# Substitutions in a minibinder against a Klebsiella thioredoxin fold protein

A phenylalanine stands in a Cys-Gly-Phe-Cys motif at the start of a helix in the target, a thioredoxin fold domain-containing protein from Klebsiella pneumoniae. The binder is a 74-residue miniprotein. Every structure and change in binding described here is computed, not measured.

Target sequence: MESLPLDTITYKAPDEKYVIGVFTDITCGFCQKLHSDLQSYLDKGITIKFIAYPRAGMNSMIARNMASVWCADDKPAALTRAMKGDGLPEKQPTKACMDSIQSQFNAGNMFKLSGTPSGLSLKGLC

Starting binder: MSFEKIRELLKIVFEILFESDFIDLYENEDGEFIVRVRTDDGEIEFPVFRDKGIYFFATEDGSNSIRFVVEVPE

Modelled complex:
Amino acid sequence: MESLPLDTITYKAPDEKYVIGVFTDITCGFCQKLHSDLQSYLDKGITIKFIAYPRAGMNSMIARNMASVWCADDKPAALTRAMKGDGLPEKQPTKACMDSIQSQFNAGNMFKLSGTPSGLSLKGLC
Amino acid sequence: MSFEKIRELLKIVFEILFESDFIDLYENEDGEFIVRVRTDDGEIEFPVFRDKGIYFFATEDGSNSIRFVVEVPE
Repeated sequence: MESLPLDTITYKAPDEKYVIGVFTDITCGFCQKLHSDLQSYLDKGITIKFIAYPRAGMNSMIARNMASVWCADDKPAALTRAMKGDGLPEKQPTKACMDSIQSQFNAGNMFKLSGTPSGLSLKGLC
Repeated sequence: MSFEKIRELLKIVFEILFESDFIDLYENEDGEFIVRVRTDDGEIEFPVFRDKGIYFFATEDGSNSIRFVVEVPE
């Protein structure tokens, strides 16, 4: 399926050789570890696009907090601060940012078990 | 070309994120793409799913799993 337009937060490698998308939740330990190693990926020519995936669902405080990050003027800086536990933007997220998070969350669910195989538990995704 | 590029990329990713040695990416008898890595406890395998030039996978079933989407350059 062609994905909906996604407003990802991108960290671009200076000598880009690869582009990967990573579904991320600012409270996920693996996501935080990947983010702590971010420069190593960029140094190897890997551009990373973070796709919002609040694992507690769209009615969660995590989803609202991620929408605030995606609404920030400097989204990469805001995401880095959120991943480190150094704070969140104080501005309430707009409806447009919440809708953007919803679209990204929906894209992530297309790769889950809800009727379509994803991850280690299923095969034959396409 | 794309298979070899994906192998190179996954090798880099697994070495950075999991401190594990990437062994191979291959297609098994059922047509599934499998990543094989070496860990301290031996070799393990993960499925890799492909949809229209996009490769993605999930590690471990736990609360801290990461999902990658790999875009193949046009």

The binder's first helix lies against the target, and its sixth strand pairs with a target strand. Each trial substitutes binder residues in the parent, the best design so far.

Trial 1. Leu17 in the binder's helix rests on target Leu34, while in the fifth strand Ala58 grazes target Leu120 and Asp61 has no steady partner. What effect do Leu17Trp, Ala58Met and Asp61Tyr have on predicted affinity? Result: No discernible effect, so the parent stays. Trp17 spreads over target Phe30, Lys33 and Leu34, Met58 meets Leu120, and Tyr61 finds no partner. The binder shifts and its Arg67 loses hydrogen bonds, perhaps cancelling the added packing.

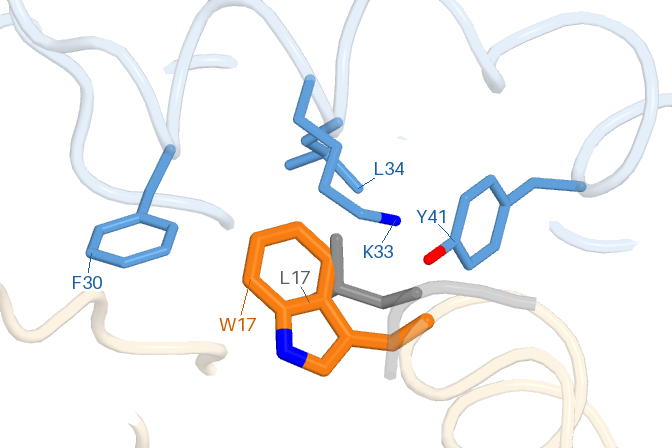
Leu17Trp beside target Phe30, Lys33 and Leu34, with the old side chain gray, the new one orange and target residues blue. These views use one predicted model apiece and draw its polar contacts as dashes; a bond that most other predictions lack is treated as absent in the text.

Trial 2. Binder Glu60 makes no steady contact. Arg67, in the sixth strand, pairs its backbone with target Phe23, touches Phe23 and Lys112, and hydrogen-bonds to the Gly108 backbone. Should Glu60Gln with Arg67Pro be prioritized? Result: There is no particular reason to, as predicted binding is unchanged. Gln60 remains unengaged. Pro67 keeps the packing but, lacking a backbone NH, loses the pairing, which the shifted complex seems to tolerate.

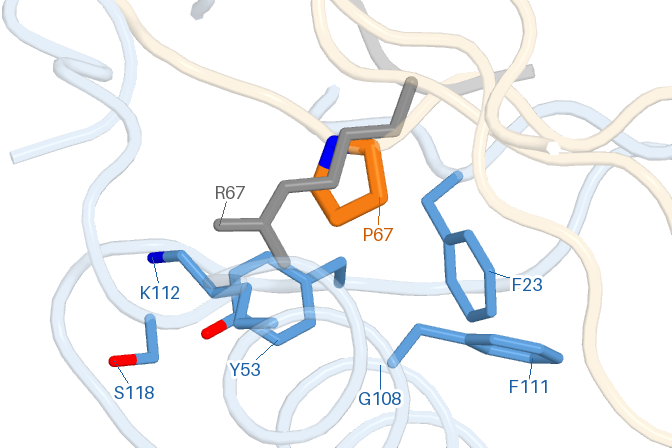
Arg67Pro with target Phe23, Gly108, Phe111 and Lys112.

Trial 3. Binder Ile66, next to Arg67, lies against target Phe30 and Cys31. What do Ile66Gln and Arg67Tyr do to the modelled strength of the complex? Result: Nothing notable. In an altered pose, Gln66 retains only Phe30 and Tyr67 has no steady contact, suggesting that neither original side chain is essential here.

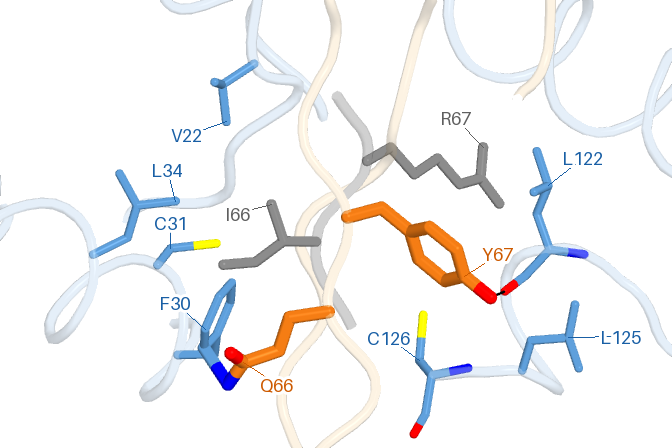
Arg67Tyr and Ile66Gln near target Val22, Phe30, Cys31 and Leu34.

Trial 4. Binder Leu17 contacts target Leu34, and Phe46 in the third strand contacts target Leu120. Can you tell what Leu17Met and Phe46Leu do to predicted affinity? Result: They leave it unchanged. The binder moves, with Met17 still on Leu34 and Leu46 out of steady contact. Methionine probably fills the same hydrophobic role, and the Leu120 contact appears dispensable.

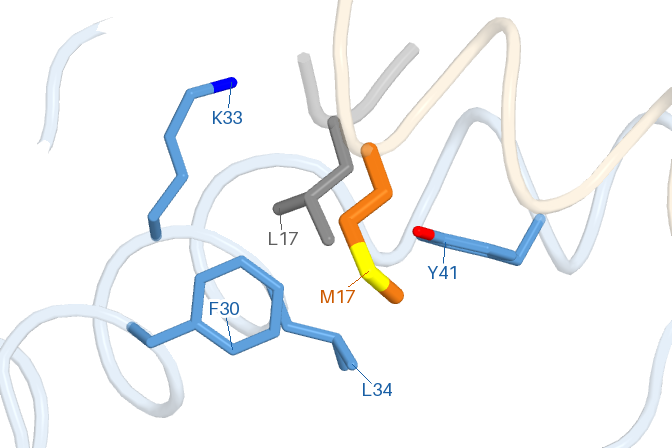
Leu17Met with target Phe30, Lys33, Leu34 and Tyr41.

Trial 5. Consider Phe49Trp with Ile66Val. Phe49, in the binder's fourth strand, covers target Ser118 and Gly119, and Ile66 meets Phe30 and Cys31. Is predicted binding raised, lowered or preserved? Result: It is preserved. As the pose adjusts, Trp49 moves to target Pro117 and the shorter Val66 keeps Phe30, apparently an even exchange.

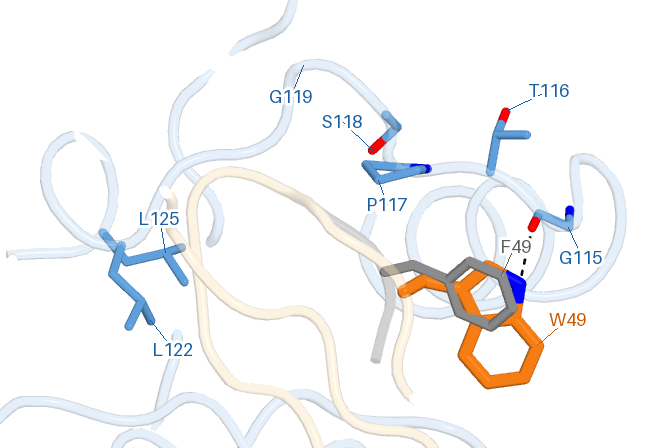
Phe49Trp beside target Pro117, Ser118 and Gly119.

Trial 6. In the binder's sixth strand, Asn64 only brushes target Cys28, Gly29, Phe30 and Arg55, and Glu71 pairs its backbone with target Val19. How do Asn64Glu and Glu71Arg affect predicted affinity? Result: It increases, and this design becomes the parent. Glu64 hydrogen-bonds to the Phe30 backbone, while Arg71 trades the pairing for contact with target Glu2. Binder Phe18 and Thr59 also settle onto Phe30 in the new pose. A carboxylate suits the free NH groups at a helix's start, which may explain the gain, though neither substitution is tested alone.

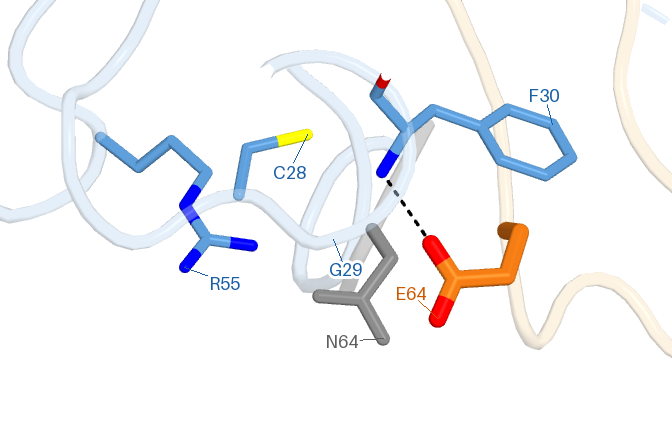
Asn64Glu with target Cys28, Gly29, Phe30 and Arg55.

Trial 7. Ile16 in the binder's helix sits against target Asp37, Ser40 and Tyr41, and loop residue Pro73 against target Lys17 and Tyr18. Should Ile16Asn with Pro73Leu be prioritized? Result: No, predicted binding falls. Leu73 finds target Glu16, Lys17 and Val19, but Asn16 makes only glancing contacts, and binder Val13 loses Tyr41. A polar amide is probably a poor cover for that aromatic ring.

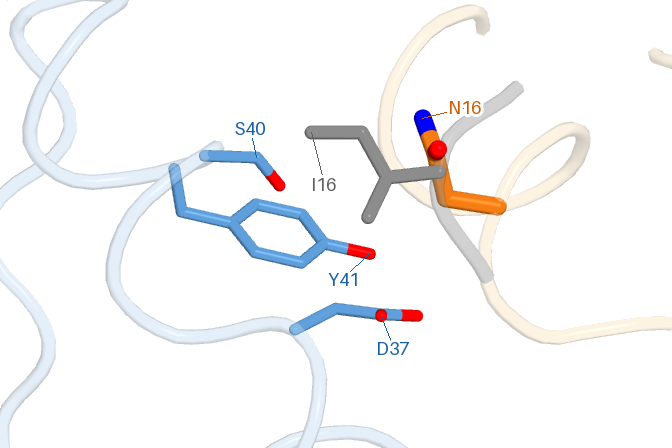
Ile16Asn with target Asp37, Ser40 and Tyr41.

Trial 8. Leu9 in the binder's helix nestles among target Tyr18, Ile20 and Ile46, while Ile66 touches Phe30. What do Leu9Gln and Ile66Gln do to the modelled complex? Result: They weaken it. Gln9 hydrogen-bonds to Tyr18 but leaves both isoleucines, and the binder slips, pulling its Ile12 off target Lys44 and Ile46. Gln66 keeps Phe30 and was tolerated in trial 3, so a polar group at position 9 is the likelier cause.

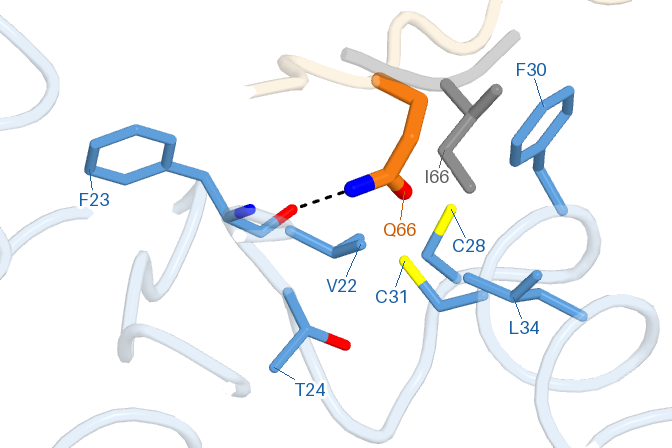
Ile66Gln near target Cys28, Phe30, Cys31 and Leu34.

Trial 9. Binder Leu9 and Ile16 hold the contacts just described, and Phe56 in the fifth strand touches target Leu113, Leu122 and Leu125. What do Leu9Pro, Ile16Thr and Phe56Trp do to predicted affinity? Result: They lower it. Pro9 keeps only target Tyr18, Thr16 moves to Tyr41, Lys44 and Ile46, and Trp56 meets Phe111 and Leu113. Proline may distort the helix as well as shrink its hydrophobic face, but the three effects cannot be separated.

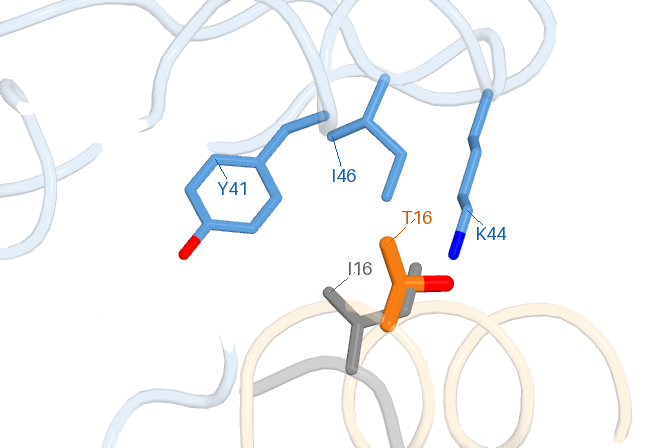
Ile16Thr with target Tyr41, Lys44 and Ile46, the old binder laid onto the new pose.

Trial 10. Consider Phe18Leu with Arg71Leu. Phe18 in the binder's helix touches target Phe30, and Arg71 touches target Glu2. Is predicted binding raised, lowered or preserved? Result: It is lowered sharply. The model cannot place the binder with confidence, so there are no new contacts to read. Losing an aromatic partner for Phe30, or a positive charge near Glu2, could be responsible.

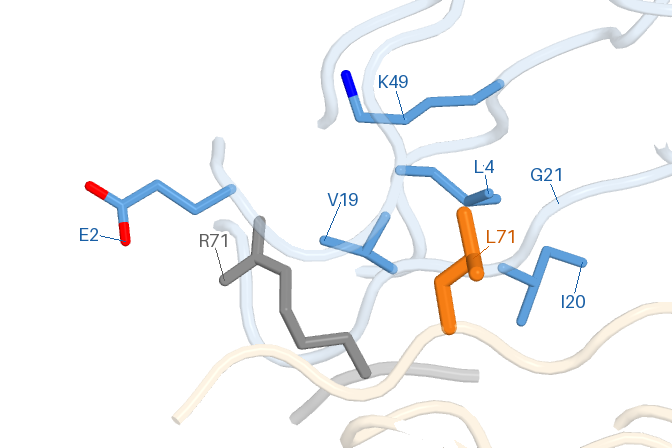
Arg71Leu near target Glu2, Leu4 and Val19.

Trial 11. Binder Ile16 rests on target Asp37, Ser40 and Tyr41, while Ala58 skims Leu120. What effect do Ile16Met and Ala58Gly have on predicted affinity? Result: It decreases. Met16 reaches Ser40, Tyr41 and Lys44, and Gly58 grazes target residues 113 to 115. The binder shifts, taking its Phe18 and Thr59 off Phe30. Methionine may fit less snugly despite being hydrophobic, or glycine may loosen the strand.

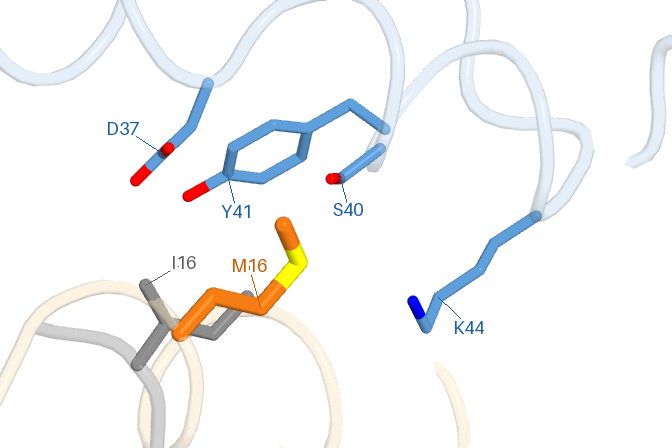
Ile16Met with target Asp37, Ser40, Tyr41 and Lys44, the old binder laid onto the new pose.

Trial 12. Lys5 in the binder's helix brushes target Tyr18. Arg67 pairs with target Phe23 and lies against Phe23 and Leu113. Should Lys5Ala with Arg67Lys be prioritized? Result: No, predicted binding drops. Ala5 still brushes Tyr18, Lys67 keeps the old contacts and adds a hydrogen bond to target Gly108, and in a shifted pose binder Glu64 gains a salt bridge with target Arg55. These contacts do not explain the loss.

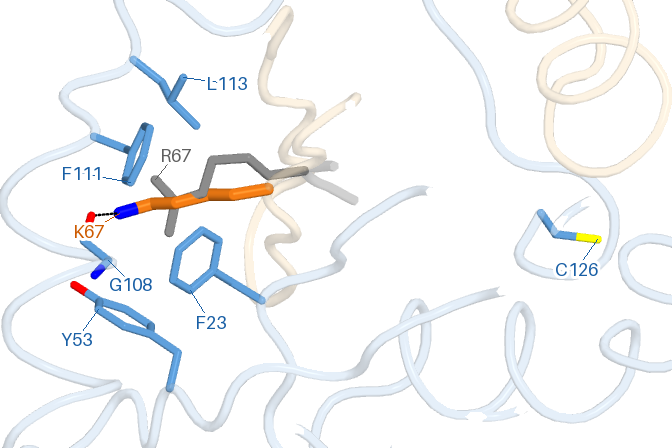
Arg67Lys with target Phe23, Gly108, Phe111 and Leu113.

Trial 13. Binder Ile16 meets target Asp37, Ser40 and Tyr41, Ile66 meets Phe30, and Ile54 in the fifth strand has no steady partner. What do Ile16Val, Ile54Tyr and Ile66Val do to the modelled complex? Result: They weaken it greatly, and no reliable pose emerges. Val66 was tolerated in trial 5, so suspicion falls on the shorter side chain at 16 or on Tyr54 disturbing the binder's fold.

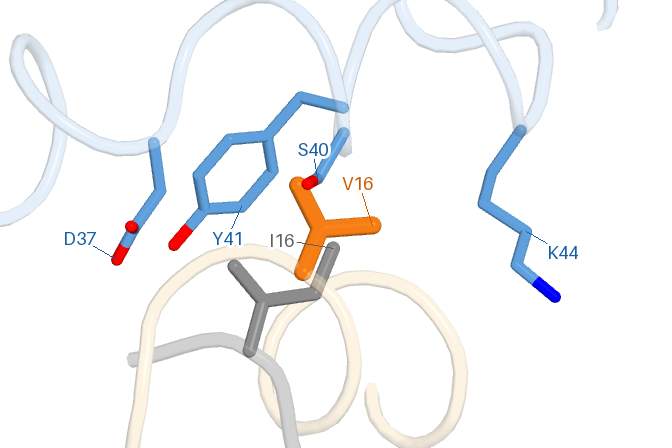
Ile16Val with target Asp37, Ser40, Tyr41 and Lys44, the variant laid onto the parent's pose.

Trial 14. Binder Lys5 grazes target Tyr18, Phe18 touches Phe30, and Arg67 sits by Phe23 and Leu113. What do Lys5Arg, Phe18Tyr and Arg67Leu do to predicted affinity? Result: They raise it, and all three are carried forward. Arg5 lies on target Tyr18 and hydrogen-bonds to the Lys17 backbone, while the binder's new Tyr18 only skims Phe30. Leu67 keeps the backbone pairing and contacts target Phe23 and Phe111, plausibly a good setting for leucine. The pose shifts and binder Glu64 forms a salt bridge with target Arg55. No single substitution can be credited.

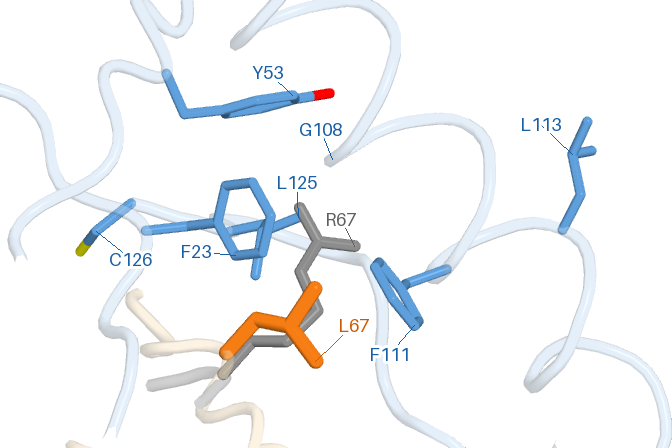
Arg67Leu with target Phe23, Phe111 and Leu113.

Trial 15. Consider Leu9Lys with Pro47Asp. Binder Leu9 contacts target Tyr18, Ile20 and Ile46, and Pro47 in the third strand brushes Gly119 and Leu120. Is predicted binding raised, lowered or preserved? Result: It is lowered steeply, with no trustworthy placement of the binder. Burying a charge in that hydrophobic patch would be costly, consistent with trials 8 and 9, though Asp47 may contribute.

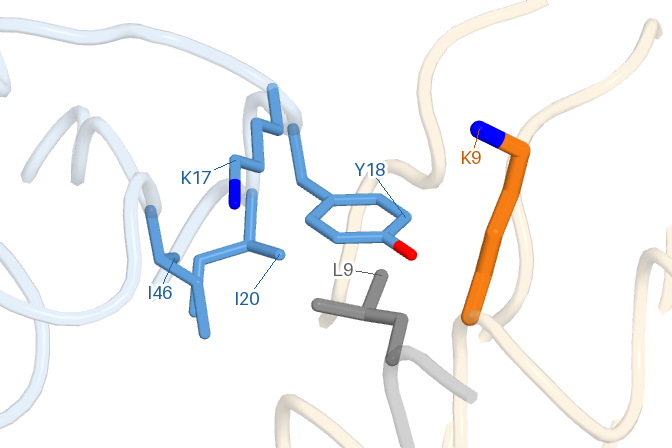
Leu9Lys with target Tyr18, Ile20 and Ile46, the variant laid onto the parent's pose.

Trial 16. Binder Asp61 now touches target Phe30, and loop residue Val72 has no steady contact. How do Asp61Lys and Val72Ile affect predicted affinity? Result: It increases greatly, making this design the parent. Lys61 stays on Phe30 and Ile72 grazes target Tyr18. Elsewhere, binder Arg5 hydrogen-bonds to the Tyr18 backbone, Leu17 gains Leu34, and Glu19 forms a salt bridge with target Lys33. Lysine's long chain may suit the ring better than a carboxylate, but the local contacts hardly account for so large a gain.

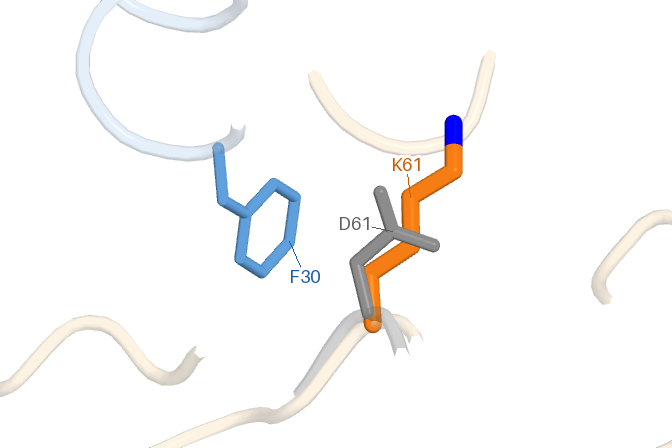
Asp61Lys beside target Phe30.

Trial 17. Binder Ile16 lies on target Asp37, Ser40 and Tyr41, and Phe68 in the sixth strand spans target Ile20, Val22 and Leu34. Should Ile16Asn with Phe68Ile be prioritized? Result: No, predicted binding falls a long way. Asn16 hydrogen-bonds to Ser40 and touches Tyr41, while Ile68 keeps only Ile20. One hydrogen bond probably cannot repay the packing lost at two positions.

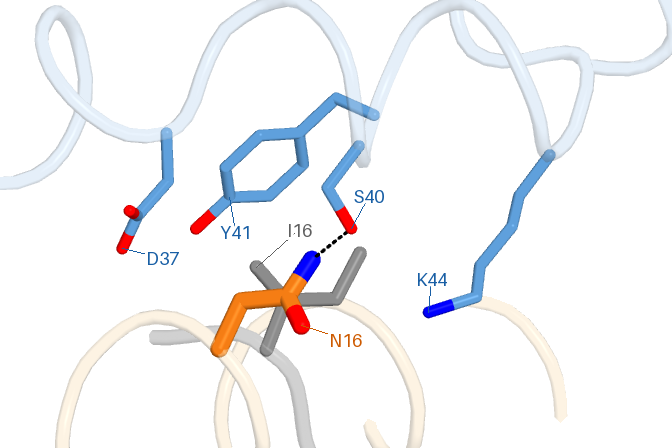
Ile16Asn with target Asp37, Ser40, Tyr41 and Lys44.

The best design overall comes from trial 16 and carries Lys5Arg, Phe18Tyr, Asp61Lys, Asn64Glu, Arg67Leu, Glu71Arg and Val72Ile. Its interface is confidently modelled, and it is predicted to bind far better than the starting design.

Final binder: MSFERIRELLKIVFEILYESDFIDLYENEDGEFIVRVRTDDGEIEFPVFRDKGIYFFATEKGSESILFVVRIPE

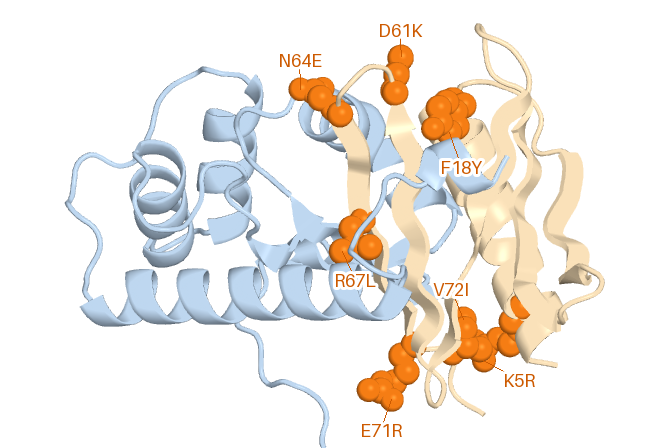
The whole final complex, with the target pale blue, the binder pale orange and side chains that differ from the start as orange spheres.

The predictions favor a hydrophobic helix face, with binder Leu9 on target Tyr18, Ile20 and Ile46, and binder Ile16 on target Tyr41. Every variant that replaces either fares worse, although always alongside other substitutions. They also favor a sixth strand paired with target Gly21 and Phe23, carrying leucine at 67 and a large aromatic at 68.

Around target Phe30, the favored binder has Glu64 reaching the helix backbone and Arg55, with Lys61 and an aromatic at 18 against the ring. Arginines at binder positions 5 and 71 also accompany predicted gains, while 17, 46, 49 and 66 seem more forgiving. The changes to avoid, by these predictions, are polar, charged or proline residues at 9, replacements for isoleucine at 16, even hydrophobic ones, and a smaller side chain at 68.